Swaps in a minibinder against ribonuclease VapC

The target was ribonuclease VapC from Actinomycetes.

Target sequence: MIYMDTSALVTWMTRRSHWGALDAFLQERATEPLATSTLGFVETVRTLDLMGHFPKAMEDLDARITEILLTREVRDAAALLVGRLRTLDAIHVASALSLRDDLTAVVTYDRRMLETARAEGLSAHAPGMAD

Starting binder: SRKKEIIQRKIDEMDDFLDKLLDKYEGFNWLAYAAVDEAEEILKEIGRLTKEDKEFIYKLFKIGAPDASEEDKQKFRDLLDDLYNAQ

Here is the predicted structure of the unmutated complex.
């Protein structure tokens, strides 16, 4: 599974800068389901609404993206990370980690999230973005 | 060319300004940097920014820095206007 945070989802849904590289990255992995957290889902809808692309965004996310629920296990794992990570970053990282061996990549265009995910041992990518 | 160098310097100034904001505001997020990336991509692919492009880029900055002071918002706008006028 490929975990996509808010920045990756917004880029993909709005065809923003780096979209071509992102699409190519996902096409190379077309058999892998795409996932985000409940946080990623809500923040993506909010961001798309602020940008003027609501309500089709909700339908498109529901059709394409698997939601990782904020279970007690995810919450407790995120809570252990809060002392080292910002709260929202902790929720993203804990949600991605909850996929365990099913997780093959994390995609983000948020520089802080990219560094944070890599520091936690995740295979994090920002296709087309200069490192 | 000298114009390309001037434009790149102004883009670098905008990134440097955002770096100063990164830890200043709780709500500061990736969209603020995406605003500068959008300007750079349009200039690279199309060669010029329109007034509509400026308004969209400023909108991205406001979503990316929702807690920014009026001074910091005006500073970003001034840097964006400088880039627009230099093209």
């Amino acid at each position: 599974m490929i975990y996509m945070d808010t920045s990756a989802l917004v880029t993909w849904m709005t065809r923003r800068s780096h979209w071509g590289a992102l699409d190519a990255f996902l096409q190379e992995r077309a058999t892998e389901p795409l996932a985000t957290s409940t946080l990623g889902f809500v923040e993506t809808v909010r961001t798309l609404d602020l940008m003027g692309h609501f309500p089709k965004a909700m339908e498109d996310l529901d059709a394409r993206i698997t939601e990782i629920l904020l279970t007690r296990e995810v919450r407790d794992a995120a809570a252990l990370l809060v002392g080292r990570l910002r709260t929202l970053d902790a929720i993203h990282v804990a949600s991605a980690l909850s996929l365990r061996d099913d997780l093959t990549a994390v995609v983000t265009y948020d520089r802080r999230m990219l560094e944070t995910a890599r520091a936690e041992g995740l295979s994090a990518h920002a296709p087309g973005m200069a490192d | 060319s000298r114009k390309k160098e001037i434009i790149q310097r102004k883009i670098d100034e905008m990134d440097d300004f955002l770096d100063k904001l990164l830890d200043k505001y709780e709500g500061f997020n990736w969209l603020a940097y995406a605003a500068v990336d959008e300007a750079e991509e349009i200039l690279k692919e199309i060669g010029r920014l329109t007034k509509e492009d400026k308004e969209f880029i400023y909108k991205l900055f406001k979503i990316g820095a929702p807690d920014a002071s009026e001074e910091d918002k005006q500073k970003f706008r001034d840097l964006l206007d400088d880039l627009y006028n230099a093209q």

Nothing here was measured: every structure and every effect on binding is a prediction.

The first mutant was W30K/E38D. On the binder's second helix, W30 lay against the target's S7, V10 and D110, while E38 made a salt bridge to target R16 and a hydrogen bond to S17. It behaved in the model as a severely compromised binder, with no reliable placement. Lysine would replace a broad ring with a thin, charged chain, a plausible cost, though the two swaps could not be separated.

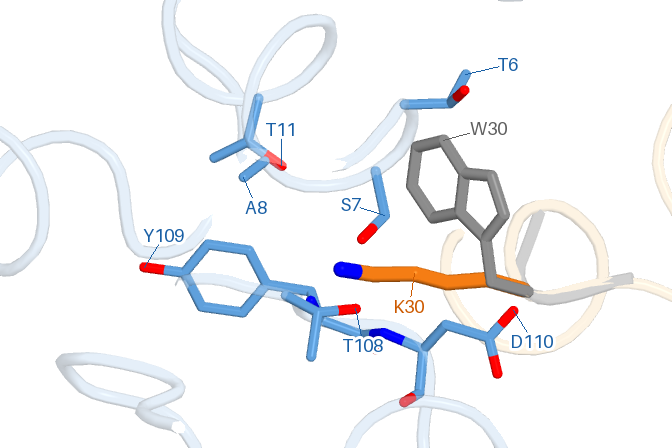
W30K laid onto the earlier pose near target S7 and D110, with the old side chain gray, the new one orange and target residues blue. Throughout, dashed lines are the polar contacts of just the one model drawn; some don't hold up in repeat predictions, and the text doesn't count them.

L31I/D37S changed two residues on the same helix: L31 grazed target T47, and D37 grazed S17 and H18. The predicted effect on binding was unfavorable, and the docking became uncertain. Such light contacts did not explain the loss.

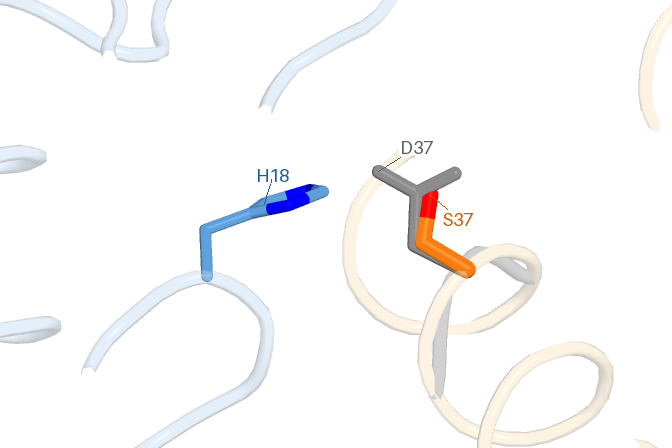
D37S laid onto the earlier pose, with target H18.

In E26K/L31A, the binder's loop residue E26 had a backbone hydrogen bond with target R86, and L31 was again the residue brushing T47. Predicted binding seemed far weaker than for the current lead, still the starting design. No clear pose emerged, and neither swap could be singled out.

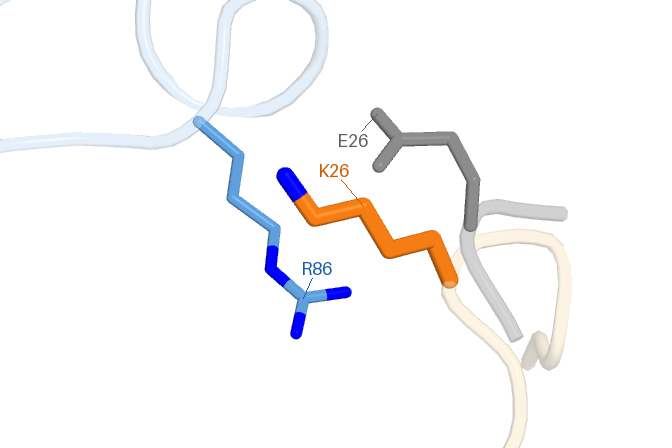
E26K with target R86.

E38M/K59R altered the acid that held target R16 and S17, together with K59 on the third helix, which hydrogen-bonded to the backbone of target L50. It greatly weakened predicted binding and left the complex undefined. Methionine cannot form a salt bridge, which may have been the trouble.

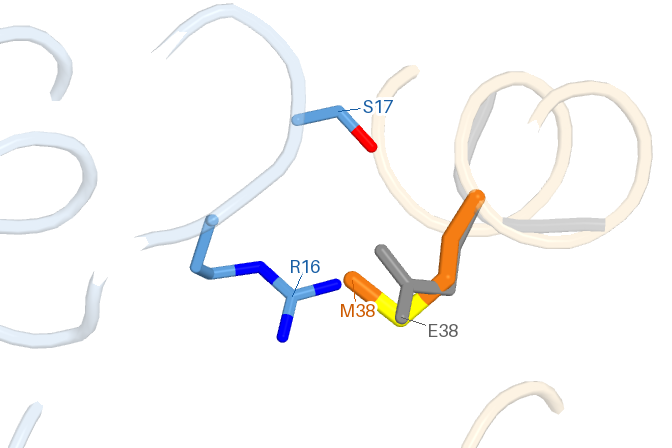
E38M laid onto the earlier pose, with target R16 and S17.

E38Q/K59H revisited those two positions and their contacts. Computed against the current lead, the outcome was strongly negative, with no trustworthy pose. Glutamine keeps glutamate's size and can still hydrogen-bond, hinting that the charge mattered, although K59 had changed too.

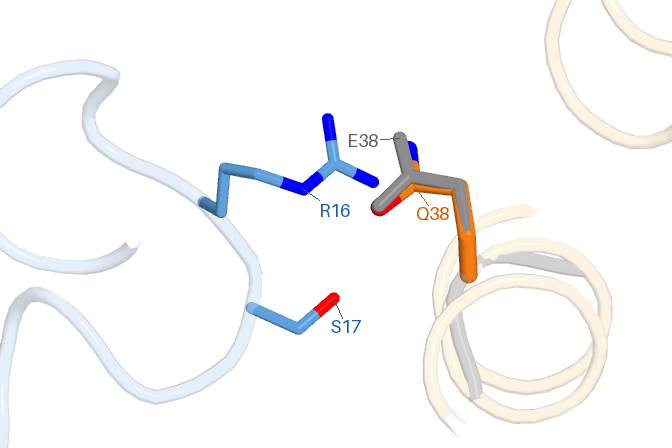
E38Q laid onto the earlier pose, with target R16 and S17.

L22E/W30F paired a swap at L22, a first-helix residue that rested on target R112 and shared a backbone hydrogen bond with it, with one at the tryptophan covering S7, V10 and D110. The mutant was modelled as a poorer binder of uncertain placement. Phenylalanine's smaller ring might have covered that patch less well.

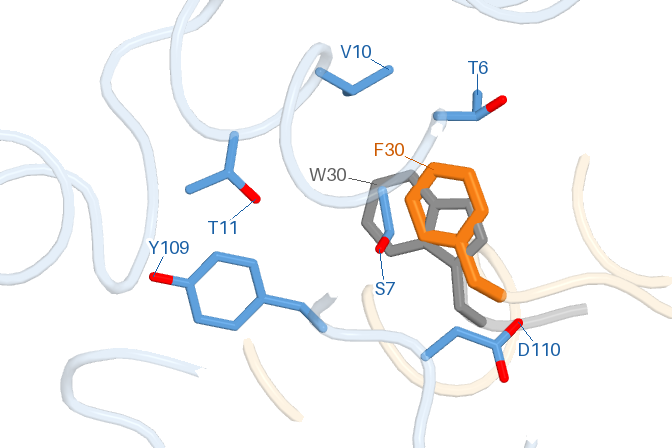
W30F with target T6, S7, V10 and D110.

D19R/Y33E/I63V touched all three binder helices. D19 skimmed target R111, Y33 leaned on it, and I63 sat against L50. The computed effect was unfavorable, and no arrangement was convincing. A positive charge near R111, a lost ring or a shorter hydrophobic side chain could each have contributed.

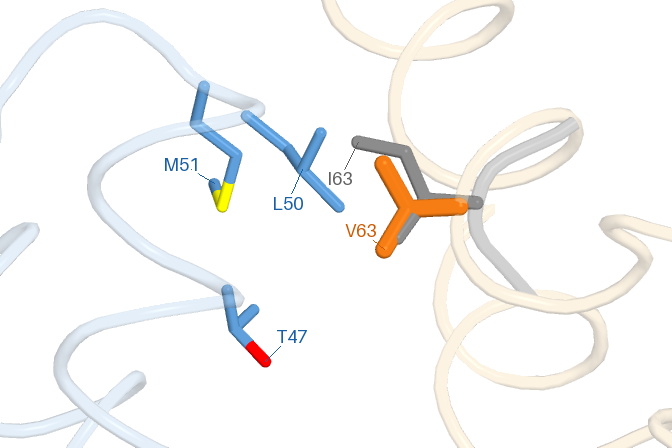
I63V with target T47, L50 and M51.

E26Q/E38I/K59V replaced the residues bonded to target R86, to R16 and S17, and to the L50 backbone, respectively. Expected binding fell far below that of the current lead, without a dependable pose. Isoleucine could offer R16 and S17 neither charge nor side-chain hydrogen bonds, a likely part of the cost.

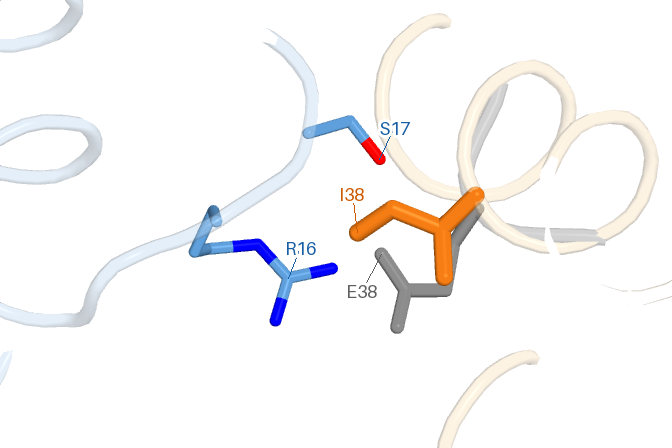
E38I laid onto the earlier pose, with target R16 and S17.

L22Q/E38A changed the leucine on target R112 and the glutamate on R16 and S17. It sharply weakened predicted binding, and the binder found no definite position. Every mutant that had removed the charge at 38 had now fared badly, though always alongside other swaps.

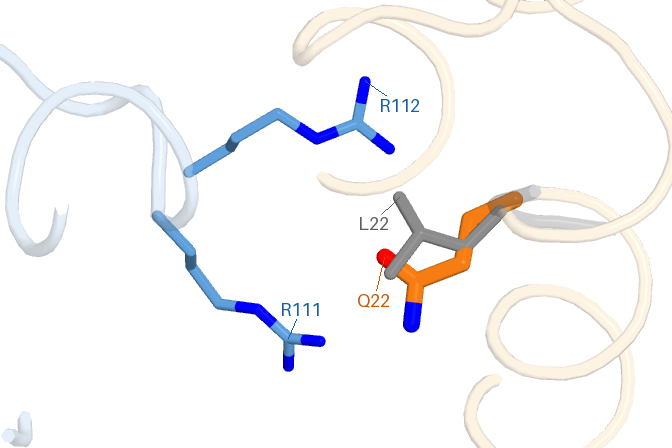
L22Q laid onto the earlier pose, with target R111 and R112.

D15Y/E38D combined a swap at D15, on the first helix and without a steady target contact, with a shortening of the acid facing R16 and S17. It behaved in the model as a much improved binder and became the current lead. D38 kept both the salt bridge and the hydrogen bond, and Y15 just reached target R111, while binder Y33 came off R111 and F56 came off R16. The shorter acid may have held the target loop more snugly, but the contacts did not account for so large a gain. The result did cast suspicion on W30K in the first mutant, which also carried D38.

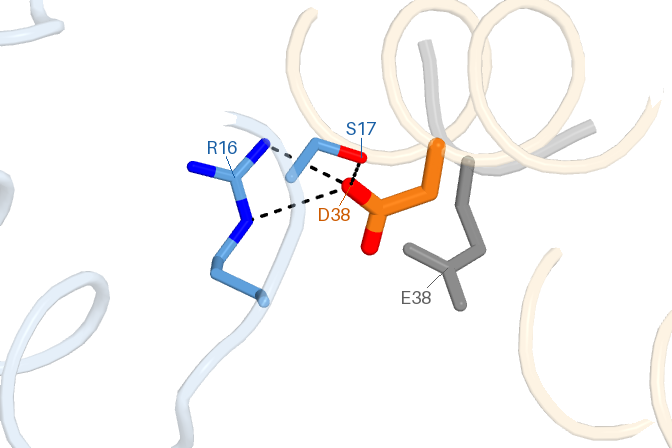
E38D with target R16 and S17.

L22Y/E26R came next. In the current lead, L22 rested on target R112 and E26 had no steady contact. The predicted effect was favorable, and both swaps were carried forward. Y22 lay against R86 as well as R112, Y22 and R26 each had a backbone hydrogen bond with R86, and binder E41 settled against target H18. Aromatic rings pack well against arginine, so bridging two of them may have helped.

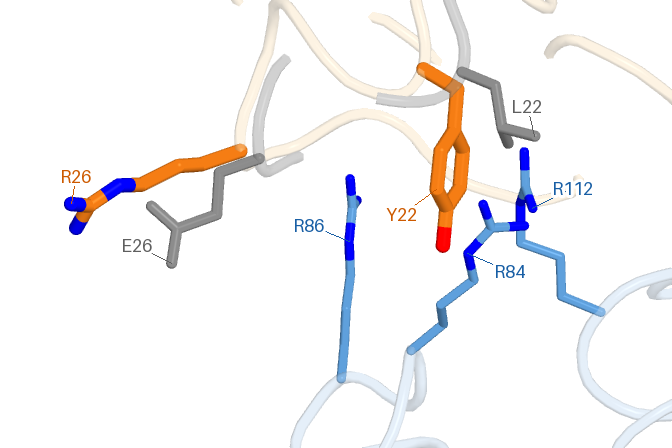
L22Y and E26R with target R84, R86 and R112.

Y22F/G27S/A34V changed that tyrosine, the loop glycine that brushed target R86, and A34 on the second helix, which had a backbone hydrogen bond with R16. Predicted binding seemed far weaker than for the current lead. The binder shifted: F22 kept R112, now with a backbone hydrogen bond, but left R86, S27 made no steady contact, and V34 pressed on R16. Binder D19 gained a salt bridge to R111 and W30 reached T6 and T47, but D37 lost its salt bridge to R16 and its hold on H18. Valine's extra bulk may have pushed the helix away from that target loop.

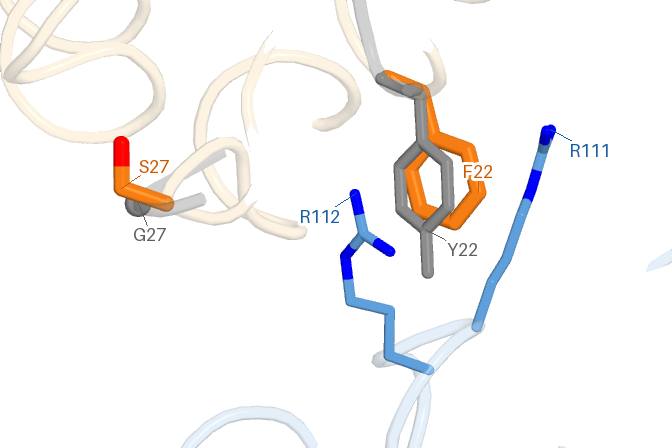
Y22F and G27S with target R111 and R112, the old binder laid onto the new pose.

Y22E/L31A/E41S replaced the tyrosine spanning target R86 and R112, the leucine grazing T47, and the second-helix glutamate lying against S17 and H18. It strengthened predicted binding and took over as the current lead. E22 formed a salt bridge with R112, A31 had no steady contact, and S41 only brushed S17 and H18. Elsewhere, binder W30 gained packing against T6, D38 against R16, and F56 against T14. The new charge pair and closer seating were plausible reasons. E22 and A31 had each appeared in a losing mutant, so their partner swaps or the background presumably mattered.

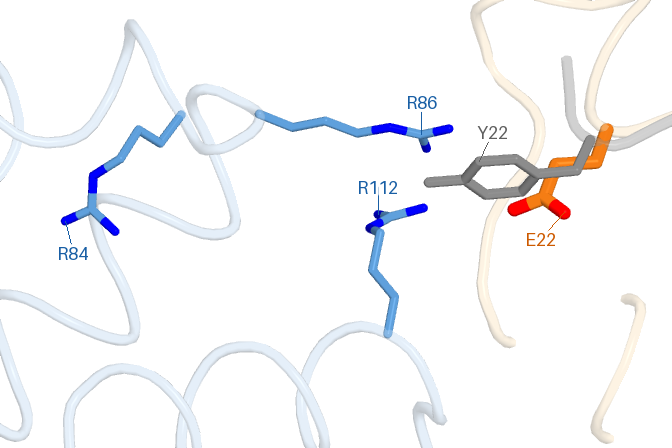
Y22E with target R84, R86 and R112.

E22K/D38E/L60F altered the salt bridge to target R112, the aspartate gripping R16 and S17, and the third-helix leucine resting on M51. Computed against the current lead, the outcome was heavily negative, and the pose was unresolved. Lysine would put like charges together at R112, and the longer acid or bulkier ring may also have fitted poorly.

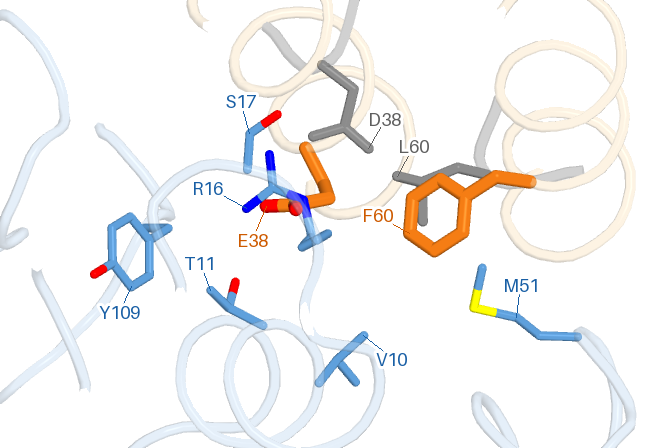
D38E and L60F laid onto the earlier pose, with target R16, S17 and M51.

In E22R/F28V/F56M, E22 had paired with target R112, loop residue F28 had no steady contact, and F56 on the third helix lay against T14, R16 and M51. The mutant was modelled as a badly compromised binder that could not be placed reliably. Repulsion from R112 and the loss of a ring spanning three target residues were both plausible causes.

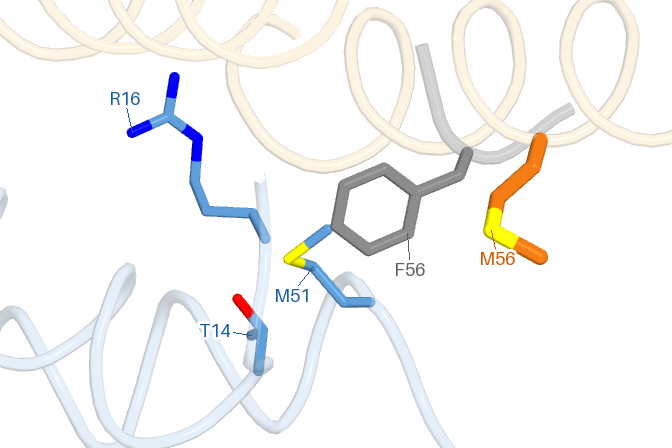
F56M laid onto the earlier pose, with target T14, R16 and M51.

W30L/D37E changed the tryptophan covering target T6, S7, V10 and D110, and the aspartate that salt-bridged R16 and both hydrogen-bonded to and lay against H18. The predicted effect was very unfavorable, leaving no credible docking. Like lysine and phenylalanine, leucine may have been too small to stand in for tryptophan.

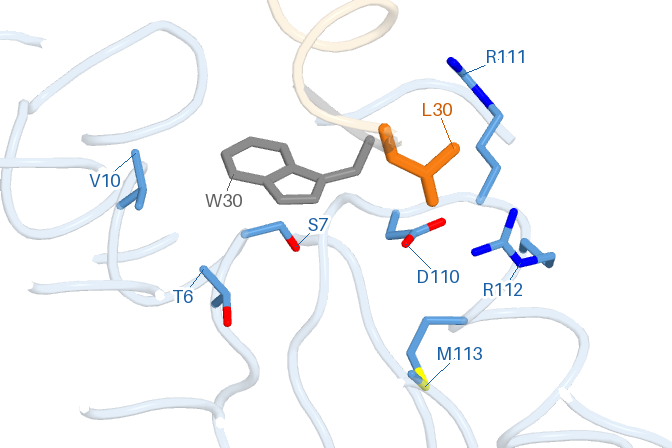
W30L laid onto the earlier pose, with target T6, S7, V10 and D110.

E22A/D38Q neutralized the acids paired with target R112 and R16, the latter also bonded to the side chain and backbone of S17. Expected binding was far below that of the current lead, and the placement was doubtful. Giving up two salt bridges at once was the likely reason.

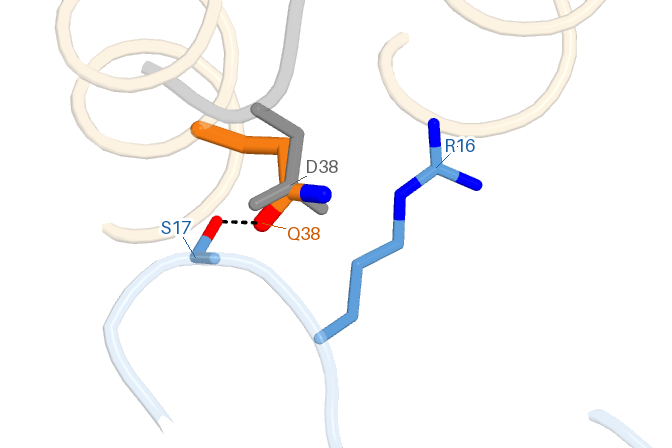
D38Q with target R16 and S17.

D37E/S41A/F56L changed the aspartate holding target R16 and H18, the serine brushing S17 and H18, and the ring on T14, R16 and M51. It greatly weakened predicted binding. E37 only skimmed R16, S17, H18, R111 and M129, A41 just reached S17, and L56 had no steady contact. Binder A34 lost its hydrogen bond with R16, D38 its packing there, and K59 its bond to the M51 backbone. A longer acid and a smaller hydrophobic side chain probably loosened the fit around R16.

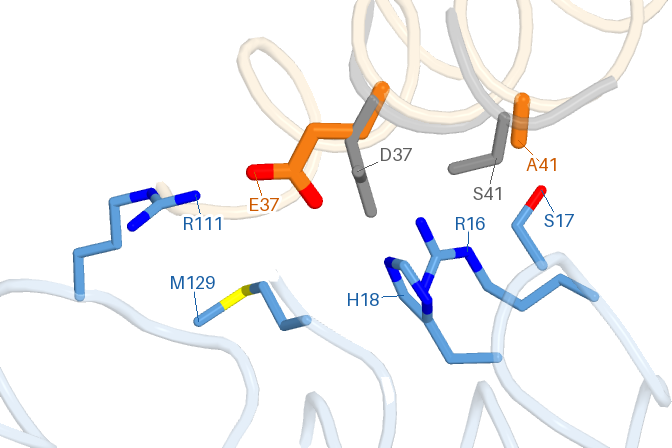
D37E and S41A with target R16, S17, H18, R111 and M129.

The best design was therefore the Y22E/L31A/E41S mutant, which differed from the start by D15Y/L22E/E26R/L31A/E38D/E41S. It was predicted to bind far better than the start, with a confidently modelled interface.

Final binder: SRKKEIIQRKIDEMYDFLDKLEDKYRGFNWAAYAAVDDAESILKEIGRLTKEDKEFIYKLFKIGAPDASEEDKQKFRDLLDDLYNAQ

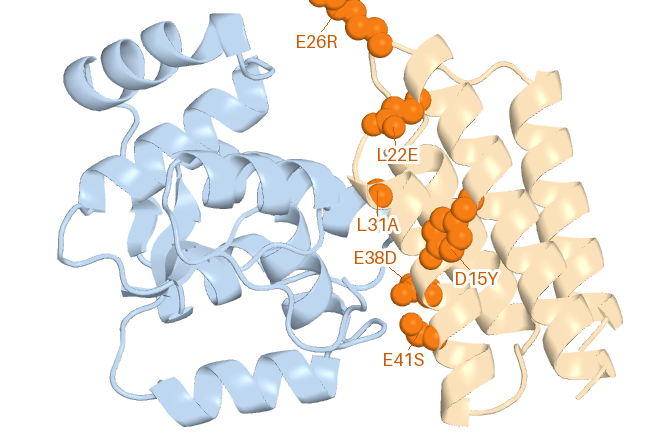
The final complex, with the target pale blue, the binder pale orange and side chains that differ from the start as orange spheres.

No swap was tested alone, so the preferences at individual positions remained inferences. The predictions favored short acids at binder positions 37 and 38, both pairing with target R16 while holding H18 and S17 respectively, with a small A34 bonding to R16 through the backbone. They favored tryptophan at 30 over target T6, S7, V10 and D110, and glutamate at 22 opposite R112, where tyrosine also served. On the third helix they favored an aromatic F56 against T14, R16 and M51, hydrophobic L60 on M51 and I63 on T47, L50 and M51, and K59 bonded to the M51 backbone. They argued against neutralizing 38, lengthening 37, enlarging 34, shrinking the rings at 30 or 56, and placing a positive charge at 22.